# An antibody Fv against aromatic-ring-hydroxylating dioxygenase subunit beta

A helical tyrosine, ringed by antibody loops, was the landmark of this site on the beta subunit of an aromatic-ring-hydroxylating dioxygenase from Sulfolobaceae. All structures and binding outcomes here were computed predictions, not measurements.

Target sequence: MNIQELFYHIYNFEITEAELLDAEDYNRWLMLLDDDYEYYIIEGETRQGKKLDFSNRKLLFYADKSKWKLFIDRLLSSYGWSYQYAQTKTRRIVGNIRILERKENNVVYVTSNILVLRFNAEDIKEYPTLISGKREDTLRIYGDNEVKIVKRIVYLDSTSYPSYNLYFPL

Starting design: VH: QVQLVQSGAEVKKPGASVKVSCKASGKIFIAYPIHWVRQAPGQGLEWMGYINPYIGETKYNEKFKGKATMTSDTSASTAYMELSSLRSDDTAVYYCARDVGPAAFFILWGQGTTVTVSS VL: DIVMTQSPSTLSASVGDRVTITCKASQSVYSFLAWYQQKPGKAPKLLISDASLLQSGVPSRFSGSGSGTEFTLTISSLQPDDFATYFCQQTYDFPLTFGQGTKLEIK

The predicted pose of the binder on its target:
């Protein structure tokens, strides 16, 4: 697979994931995850002088595939029904998608930016909540060009988000 | 600011019943499950169950099935827990609590309702 | 049911001390663990969710760590306001269960 074909498949994968999450199709989203999937949310870079500084980053959230499955099972059950009602819409914008490196065993390292607009029916604000960050993905490509996420690290631009906002995939 | 406000203390005789209320201010009542947590005098915390106030569905800790009945009135933004066939070991503080997502971490707590069961 | 065991049951310490409270689960709860602080006559207060996520308004001297079956709450420099009872709670599976509590007392 040449680099242009590889980029097309990765781009389409990233867009498909975002569409599944915005459609709340969590069962299909879980199928995009490798069995060894790991997901991290890390405090974003801090400014030191004019340079960004990553040296003092804090882990804000961790999940593996089994944790996401448990979380989603709760969301789809009677326990989570009122949560879905109160959380009526999201819009994910994925951009600045770049292949950083191709590794052996069909592993590809990819970066992207994520912006999530979240419209909450309970919130009397006239504006959606904005969540922004950088993502570093480890992807595996299978022989039929199927892509799965092995690892995602999200560097959030703000640490003032309520913990509630960390319980859905970025 | 969002609050959970519970009904006042109750003194009951063995065999009676009691109904504790938990009223939510603002819009939070219908968004998330309301949990009930028991604390006997000098003891730790015990989870009793939850009600999803929008659809009325409940989940009970097996220990409290038949003892506790959880209901809600969405028009009044109020959850209720009724304890039946009271015994002296039902003496406790009963809290309502609320989480803001599927993780069941209790961010909001009512002030607690003391139920005393004595002859 | 998942059994949560805290140690110690009582801890005596002085202002400025570093203290550590341990919570052990009878099976893996991954990172589905919360820490609460409770003062006499008051409802519990959530300090830490998801094993390590510090709640808004909680002082930075509180920290949580661990995953799986063993978890710790650390207070790096005790203040007078920190003398209370602390509970861990697993939220991985129903029924939700709490540790028996750790009473932190002034020495």
């Amino acid at each position: 697979m040449n680099i242009q074909e590889l980029f097309y498949h990765i781009y389409n994968f990233e867009i498909t994931e975002a569409e599944l999450l915005d459609a709340e199709d969590y069962n299909r989203w879980l199928m995009l995850l490798d069995d060894d999937y790991e997901y991290y949310i890390i405090e974003g870079e801090t400014r030191q002088g004019k340079k960004l500084d990553f040296s003092n980053r804090k882990l804000l959230f961790y999940a593996d595939k089994s944790k996401w499955k448990l979380f989603i099972d709760r969301l789809l059950s009677s326990y989570g029904w009122s949560y879905q009602y109160a959380q009526t819409k999201t819009r994910r914008i994925v951009g600045n998608i770049r292949i950083l490196e191709r590794k052996e065993n069909n592993v590809v390292y990819v970066t992207s930016n994520i912006l999530v607009l979240r419209f909450n029916a309970e919130d009397i604000k006239e504006y959606p909540t904005l969540i922004s960050g950088k993502r570093e993905d480890t992807l595996r490509i299978y022989g039929d060009n199927e892509v799965k996420i092995v690892k995602r690290i999200v560097y959030l631009d703000s640490t003032s988000y309520p913990s509630y906002n960390l319980y859905f995939p970025l | 600011q969002v609050q959970l406000v519970q009904s006042g203390a109750e003194v009951k005789k063995p065999g009676a019943s009691v109904k504790v209320s938990c009223k939510a201010s603002g819009k939070i009542f219908i968004a998330y499950p309301i949990h009930w947590v028991r604390q006997a005098p000098g003891q730790g915390l015990e989870w009793m169950g939850y009600i999803n106030p929008y659809i009325g569905e409940t989940k009970y800790n097996e220990k409290f099935k038949g003892k506790a009945t959880m209901t809600s009135d969405t028009s009044a933004s109020t959850a209720y827990m009724e304890l039946s066939s009271l015994r002296s070991d039902d003496t406790a503080v009963y809290y309502c609590a609320r989480d803001v997502g599927p993780a069941a971490f209790f961010i909001l707590w009512g002030q607690g309702t003391t139920v005393t069961v004595s002859s | 049911d998942i059994v949560m065991t805290q140690s110690p049951s009582t801890l005596s310490a002085s202002v400025g001390d570093r203290v550590t409270i341990t919570c052990k689960a009878s099976q893996s709860v991954y990172s589905f663990l919360a820490w609460y602080q409770q003062k006499p006559g008051k409802a519990p207060k959530l300090l830490i969710s998801d094993a390590s996520l510090l709640q808004s308004g909680v002082p930075s001297r509180f920290s949580g760590s661990g995953s799986g079956t063993e978890f710790t709450l650390t207070i790096s420099s005790l203040q007078p306001d920190d003398f209370a009872t602390y509970f861990c709670q697993q939220t991985y599976d129903f029924p939700l269960t709490f540790g028996q509590g750790t009473k932190l007392e002034i020495k």

Binder residues carry the prefix HC (heavy chain) or LC (light chain), and numbering runs sequentially along each chain.

The landmark was target Y79. At the start, HC P33, HC H35, HC Y50 and LC F94 lay against it, while HC H35 and HC D99 hydrogen-bonded to it. Target R74 bonded to the backbone of both CDR3 loops, and target K67 formed a salt bridge with LC D50. Each mutant was made from the best design so far and compared with it.

## The CDR3 loops

With HC V100I, the binder was predicted to grip about as tightly as the starting design. Valine and isoleucine both rested against target Y164, so the extra carbon in CDR-H3 apparently added little. A hydrogen bond also appeared between LC Q55 and target S163, but the replacement was not kept.

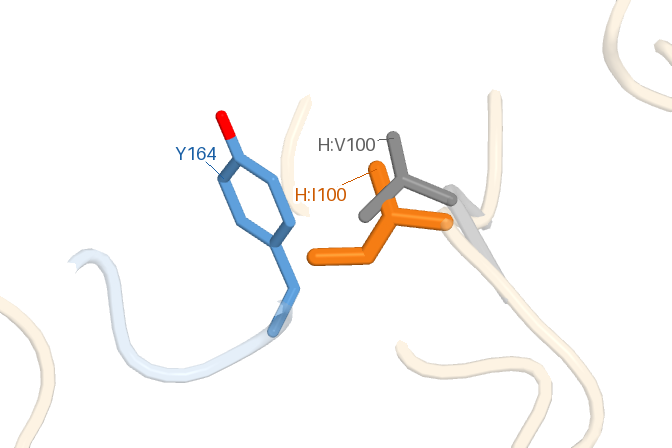
HC V100I beside target Y164, with the old side chain gray, the new one orange and target residues blue. Dashes in these pictures mark polar contacts in a single prediction; a bond that most other predictions lack is treated as absent in the text.

HC P102K, also in CDR-H3, was modelled as binding-neutral and was set aside. Proline had touched target F71 and made a backbone hydrogen bond to target R74, whereas lysine lay against target L75 and Y83. One set of contacts may have compensated for the other.

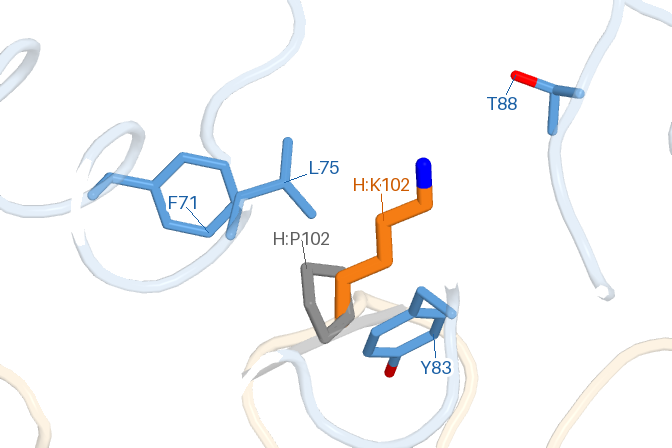
HC P102K near target F71, L75 and Y83, with the old binder laid onto the new pose.

The mutant bearing LC Y92S in CDR-L3 was expected to engage the target about as tightly as the start, which remained the best design so far. Serine kept the backbone hydrogen bond to target R74 but lost the packing against target L70. New contacts may have offset that loss: HC N52 and the HC G101 backbone bonded to target S82 and Y83, respectively, and LC F32 met target Y167.

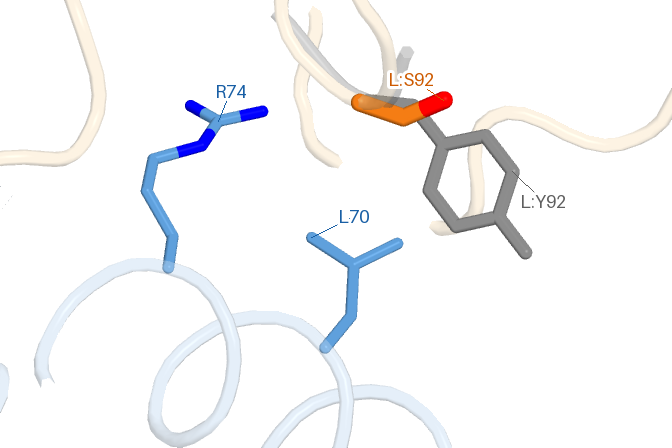
LC Y92S with target L70 and R74.

## Along CDR-H1

Once HC Y32H was made, the predicted grip stayed about the same. Tyrosine had only grazed target Y164, and the smaller histidine ring settled against target Y83. The replacement was not carried forward.

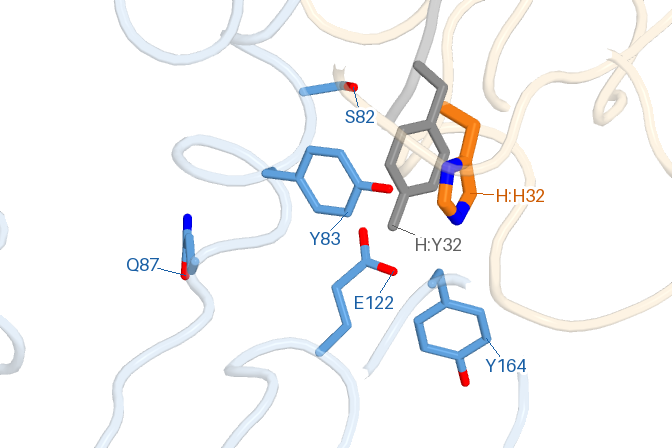
HC Y32H among target S82, Y83 and Y164.

HC P33Y was predicted to hinder binding severely and was discarded. Proline had sat against target Y79, but the mutant could not be placed reliably on the target, leaving its contacts unknown. Plausibly, a bulky ring did not fit beside target Y79, or the loop depended on proline's rigidity.

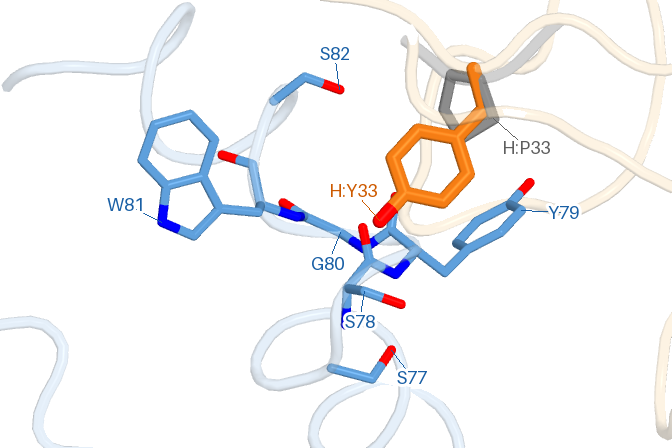
HC P33Y laid onto the earlier design's pose, near target S78, Y79 and W81.

The binder bearing HC A31V engaged the target about as tightly in the model as the start did. Alanine had no consistent partner, while valine touched target Q87 and bonded through its backbone to target S82. These additions brought no clear advantage, so alanine stayed.

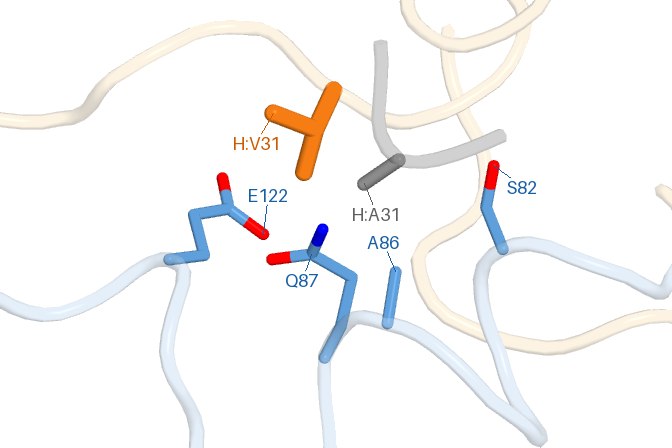
HC A31V with target S82, A86 and Q87.

With HC Y32V, the computed grip was essentially unchanged, and tyrosine was retained. Like histidine, valine exchanged a glancing contact with target Y164 for packing against target Y83, and LC L53 also reached target L59. This position seemed tolerant of quite different shapes.

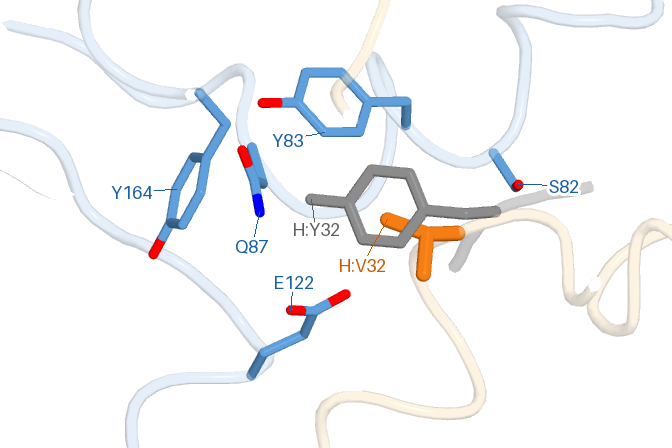
HC Y32V among target S82, Y83 and Y164.

HC I30S was neutral for predicted binding and was not adopted. Isoleucine had made no lasting contact, whereas serine hydrogen-bonded to target E122 through both backbone and side chain. Such bonds compete with water, which may explain the lack of benefit.

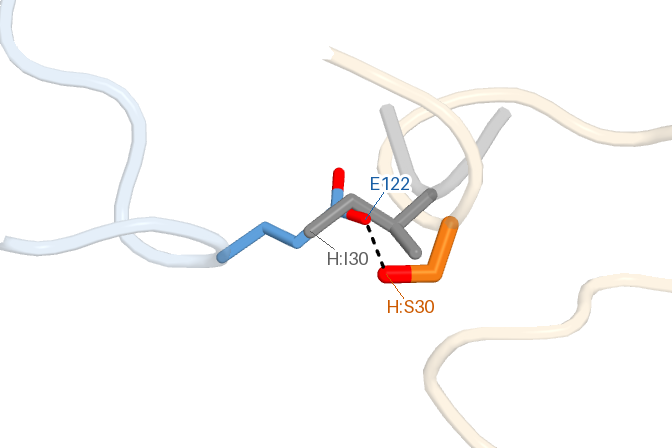
HC I30S beside target E122, with the old binder laid onto the new pose.

## The light chain facing target K67 and R74

The mutant bearing LC S31D in CDR-L1 was predicted to engage the target far more tightly than the start. Serine had merely brushed target K67, but aspartate packed against it and formed a salt bridge. A negative charge beside this lysine, in addition to LC D50, was the likely reason. HC N52 also gained a hydrogen bond to target S82, and LC D50 met target Y167. This mutant became the best design so far.

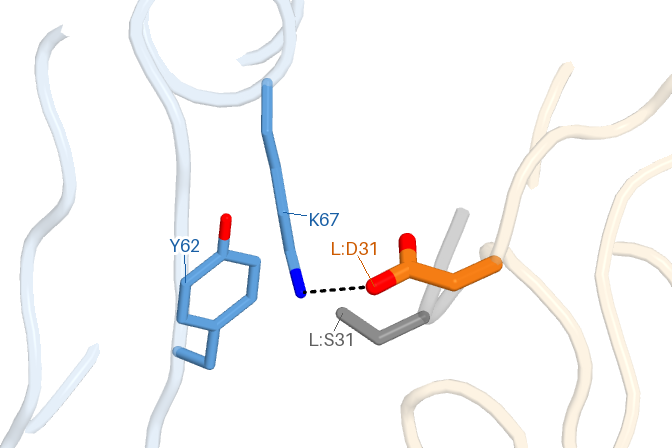
LC S31D with target Y62 and K67.

Once LC T91W was added in CDR-L3, the expected grip roughly matched that of the LC S31D design. Tryptophan preserved the backbone hydrogen bond to target R74 and added packing against target F71. The contacts did not explain why this brought no gain, and threonine stayed.

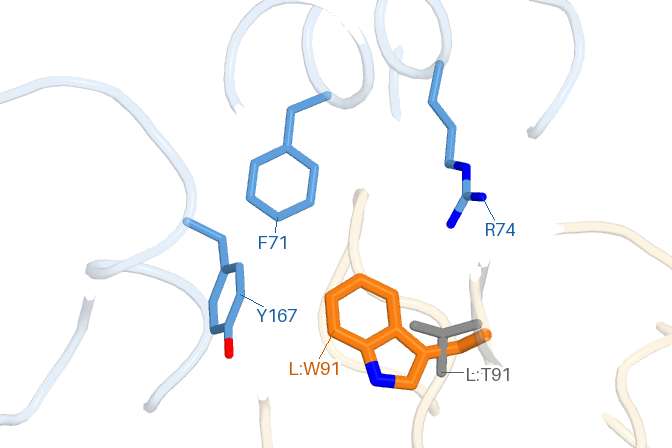
LC T91W with target F71, R74 and Y167.

## CDR-H3 and the target's tyrosines

HC A104L helped predicted binding. Alanine had scarcely reached target R74, while leucine packed against both target R74 and Y79, probably filling space beside the tyrosine ring. The HC H35 hydrogen bond to target Y79 and the HC Y54 contact with target Y85, both seen at the start, also returned. The replacement was carried forward alongside LC S31D.

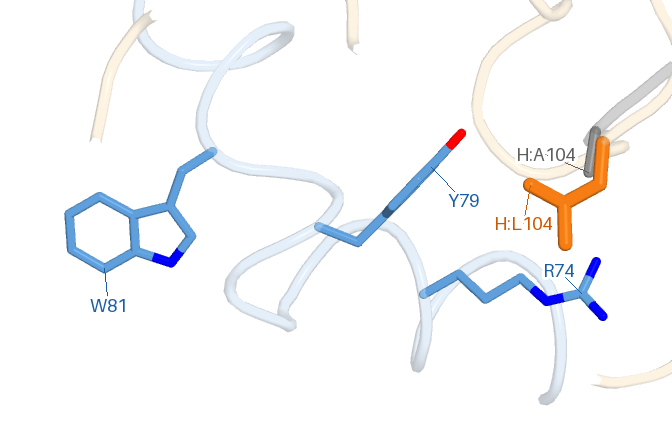
HC A104L with target R74, Y79 and W81.

The binder bearing HC G101L was modelled as engaging the target more tightly than the best design so far, and took its place. Glycine had offered a backbone hydrogen bond to target Y83, whereas leucine lay against target Y79 and Y83. Elsewhere, HC Y54 gained packing with target W81, and HC D99 with target Y79. Target Y83 lost its contact with HC P33 and its hydrogen bond with HC D99, and HC V100 left target Y167. Covering aromatic surface with a nonpolar side chain apparently outweighed those losses.

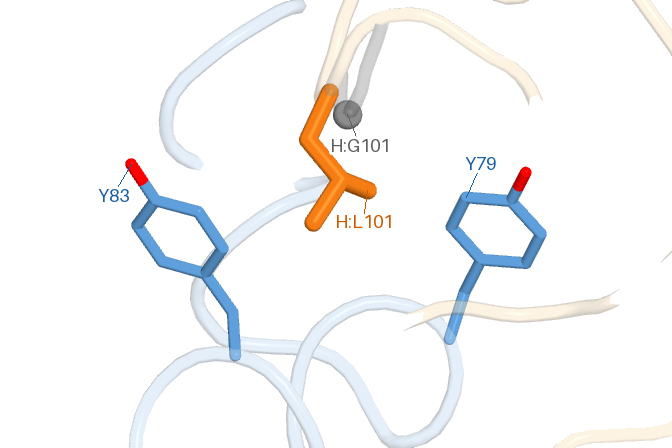
HC G101L with target Y79 and Y83.

With HC I107V, the predicted grip was about that of the best design so far. The shorter side chain still reached target Y164, which HC F105 now touched as well. Either branched residue seemed adequate, and isoleucine was retained.

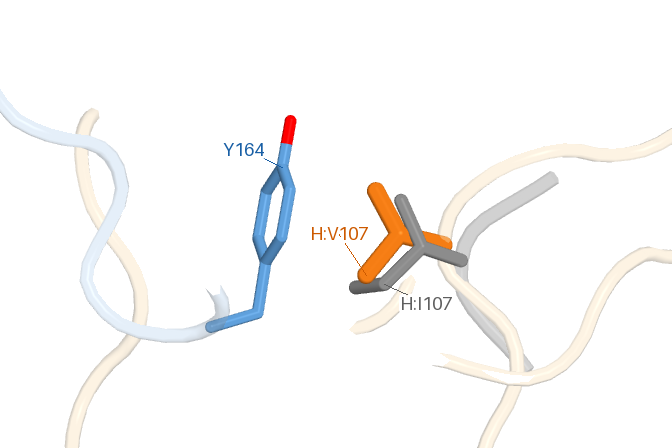
HC I107V beside target Y164.

## Light-chain aromatics around target L70

LC Y92T greatly hindered computed binding and was rejected. Threonine kept the backbone hydrogen bond to target R74 but lost the contact with target L70, while HC P102 gained one with target Y167. Serine had lost the same contact without penalty, so that loss alone could not explain the result. Threonine's branching near the backbone may have mattered, or the replacements adopted in between may have made the interface less forgiving.

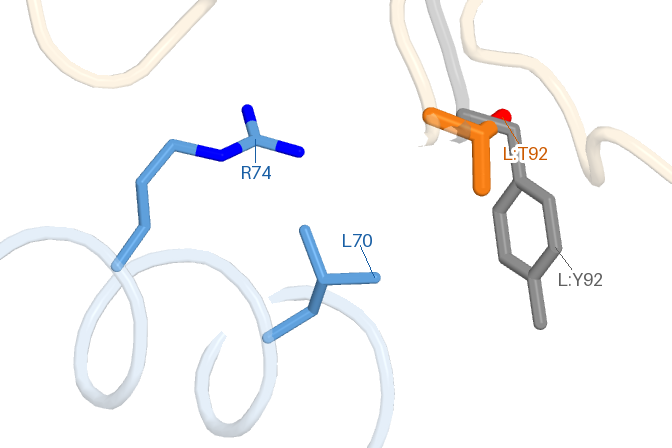
LC Y92T with target L70 and R74.

The mutant bearing LC F32L in CDR-L1 was expected to engage the target about as tightly as the best design so far, and was not kept. Leucine preserved phenylalanine's packing against target K67 and F71 but not L70, and HC F105 gained contact with target Y164. A smaller nonpolar side chain appeared sufficient.

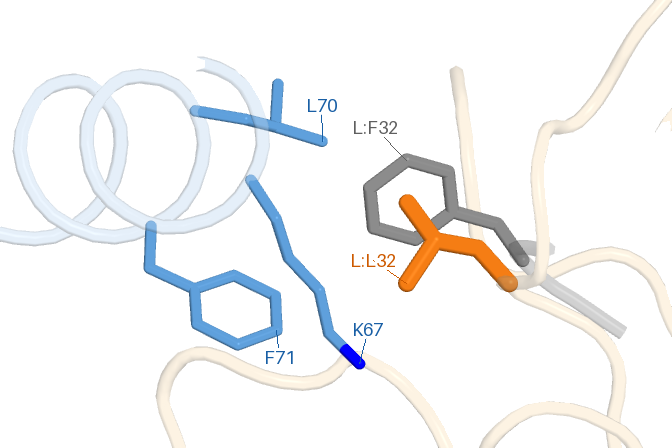
LC F32L with target K67, L70 and F71.

## The whole interface

The best design overall combined LC S31D, HC A104L and HC G101L. Its interface was modelled with confidence, and its predicted binding was far better than that of the start.

Final design: VH: QVQLVQSGAEVKKPGASVKVSCKASGKIFIAYPIHWVRQAPGQGLEWMGYINPYIGETKYNEKFKGKATMTSDTSASTAYMELSSLRSDDTAVYYCARDVLPALFFILWGQGTTVTVSS VL: DIVMTQSPSTLSASVGDRVTITCKASQSVYDFLAWYQQKPGKAPKLLISDASLLQSGVPSRFSGSGSGTEFTLTISSLQPDDFATYFCQQTYDFPLTFGQGTKLEIK

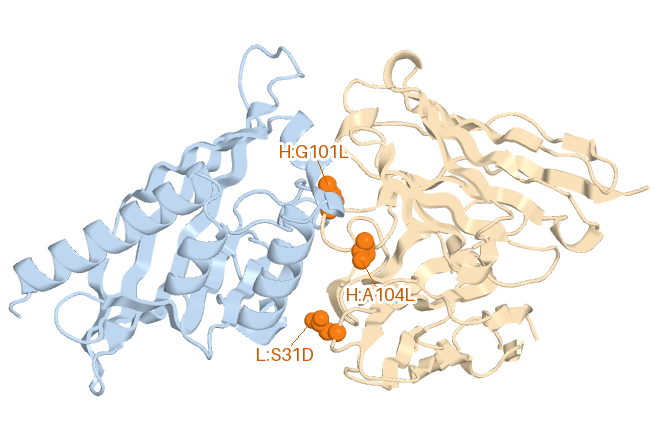
The final complex, with the target pale blue, the binder pale orange and the side chains of LC S31D, HC A104L and HC G101L as orange spheres.

The predictions favored an acidic side chain at LC 31, joining LC D50 at target K67, and nonpolar leucines at HC 101 and HC 104, covering target Y79 and its neighbors Y83 and R74. The favored design also kept the hydrogen bonds from HC H35 and HC D99 to target Y79, and those from the CDR3 backbones to target R74.

The models tolerated alternative nonpolar side chains at HC 100, HC 107 and LC 32, and gave no clear reward for new contacts from HC 30 to HC 32. They argued for keeping compact proline at HC 33 and avoiding bulky tyrosine there. At LC 92 they favored tyrosine over threonine, with serine tolerated in the starting design, the only setting in which it was tried.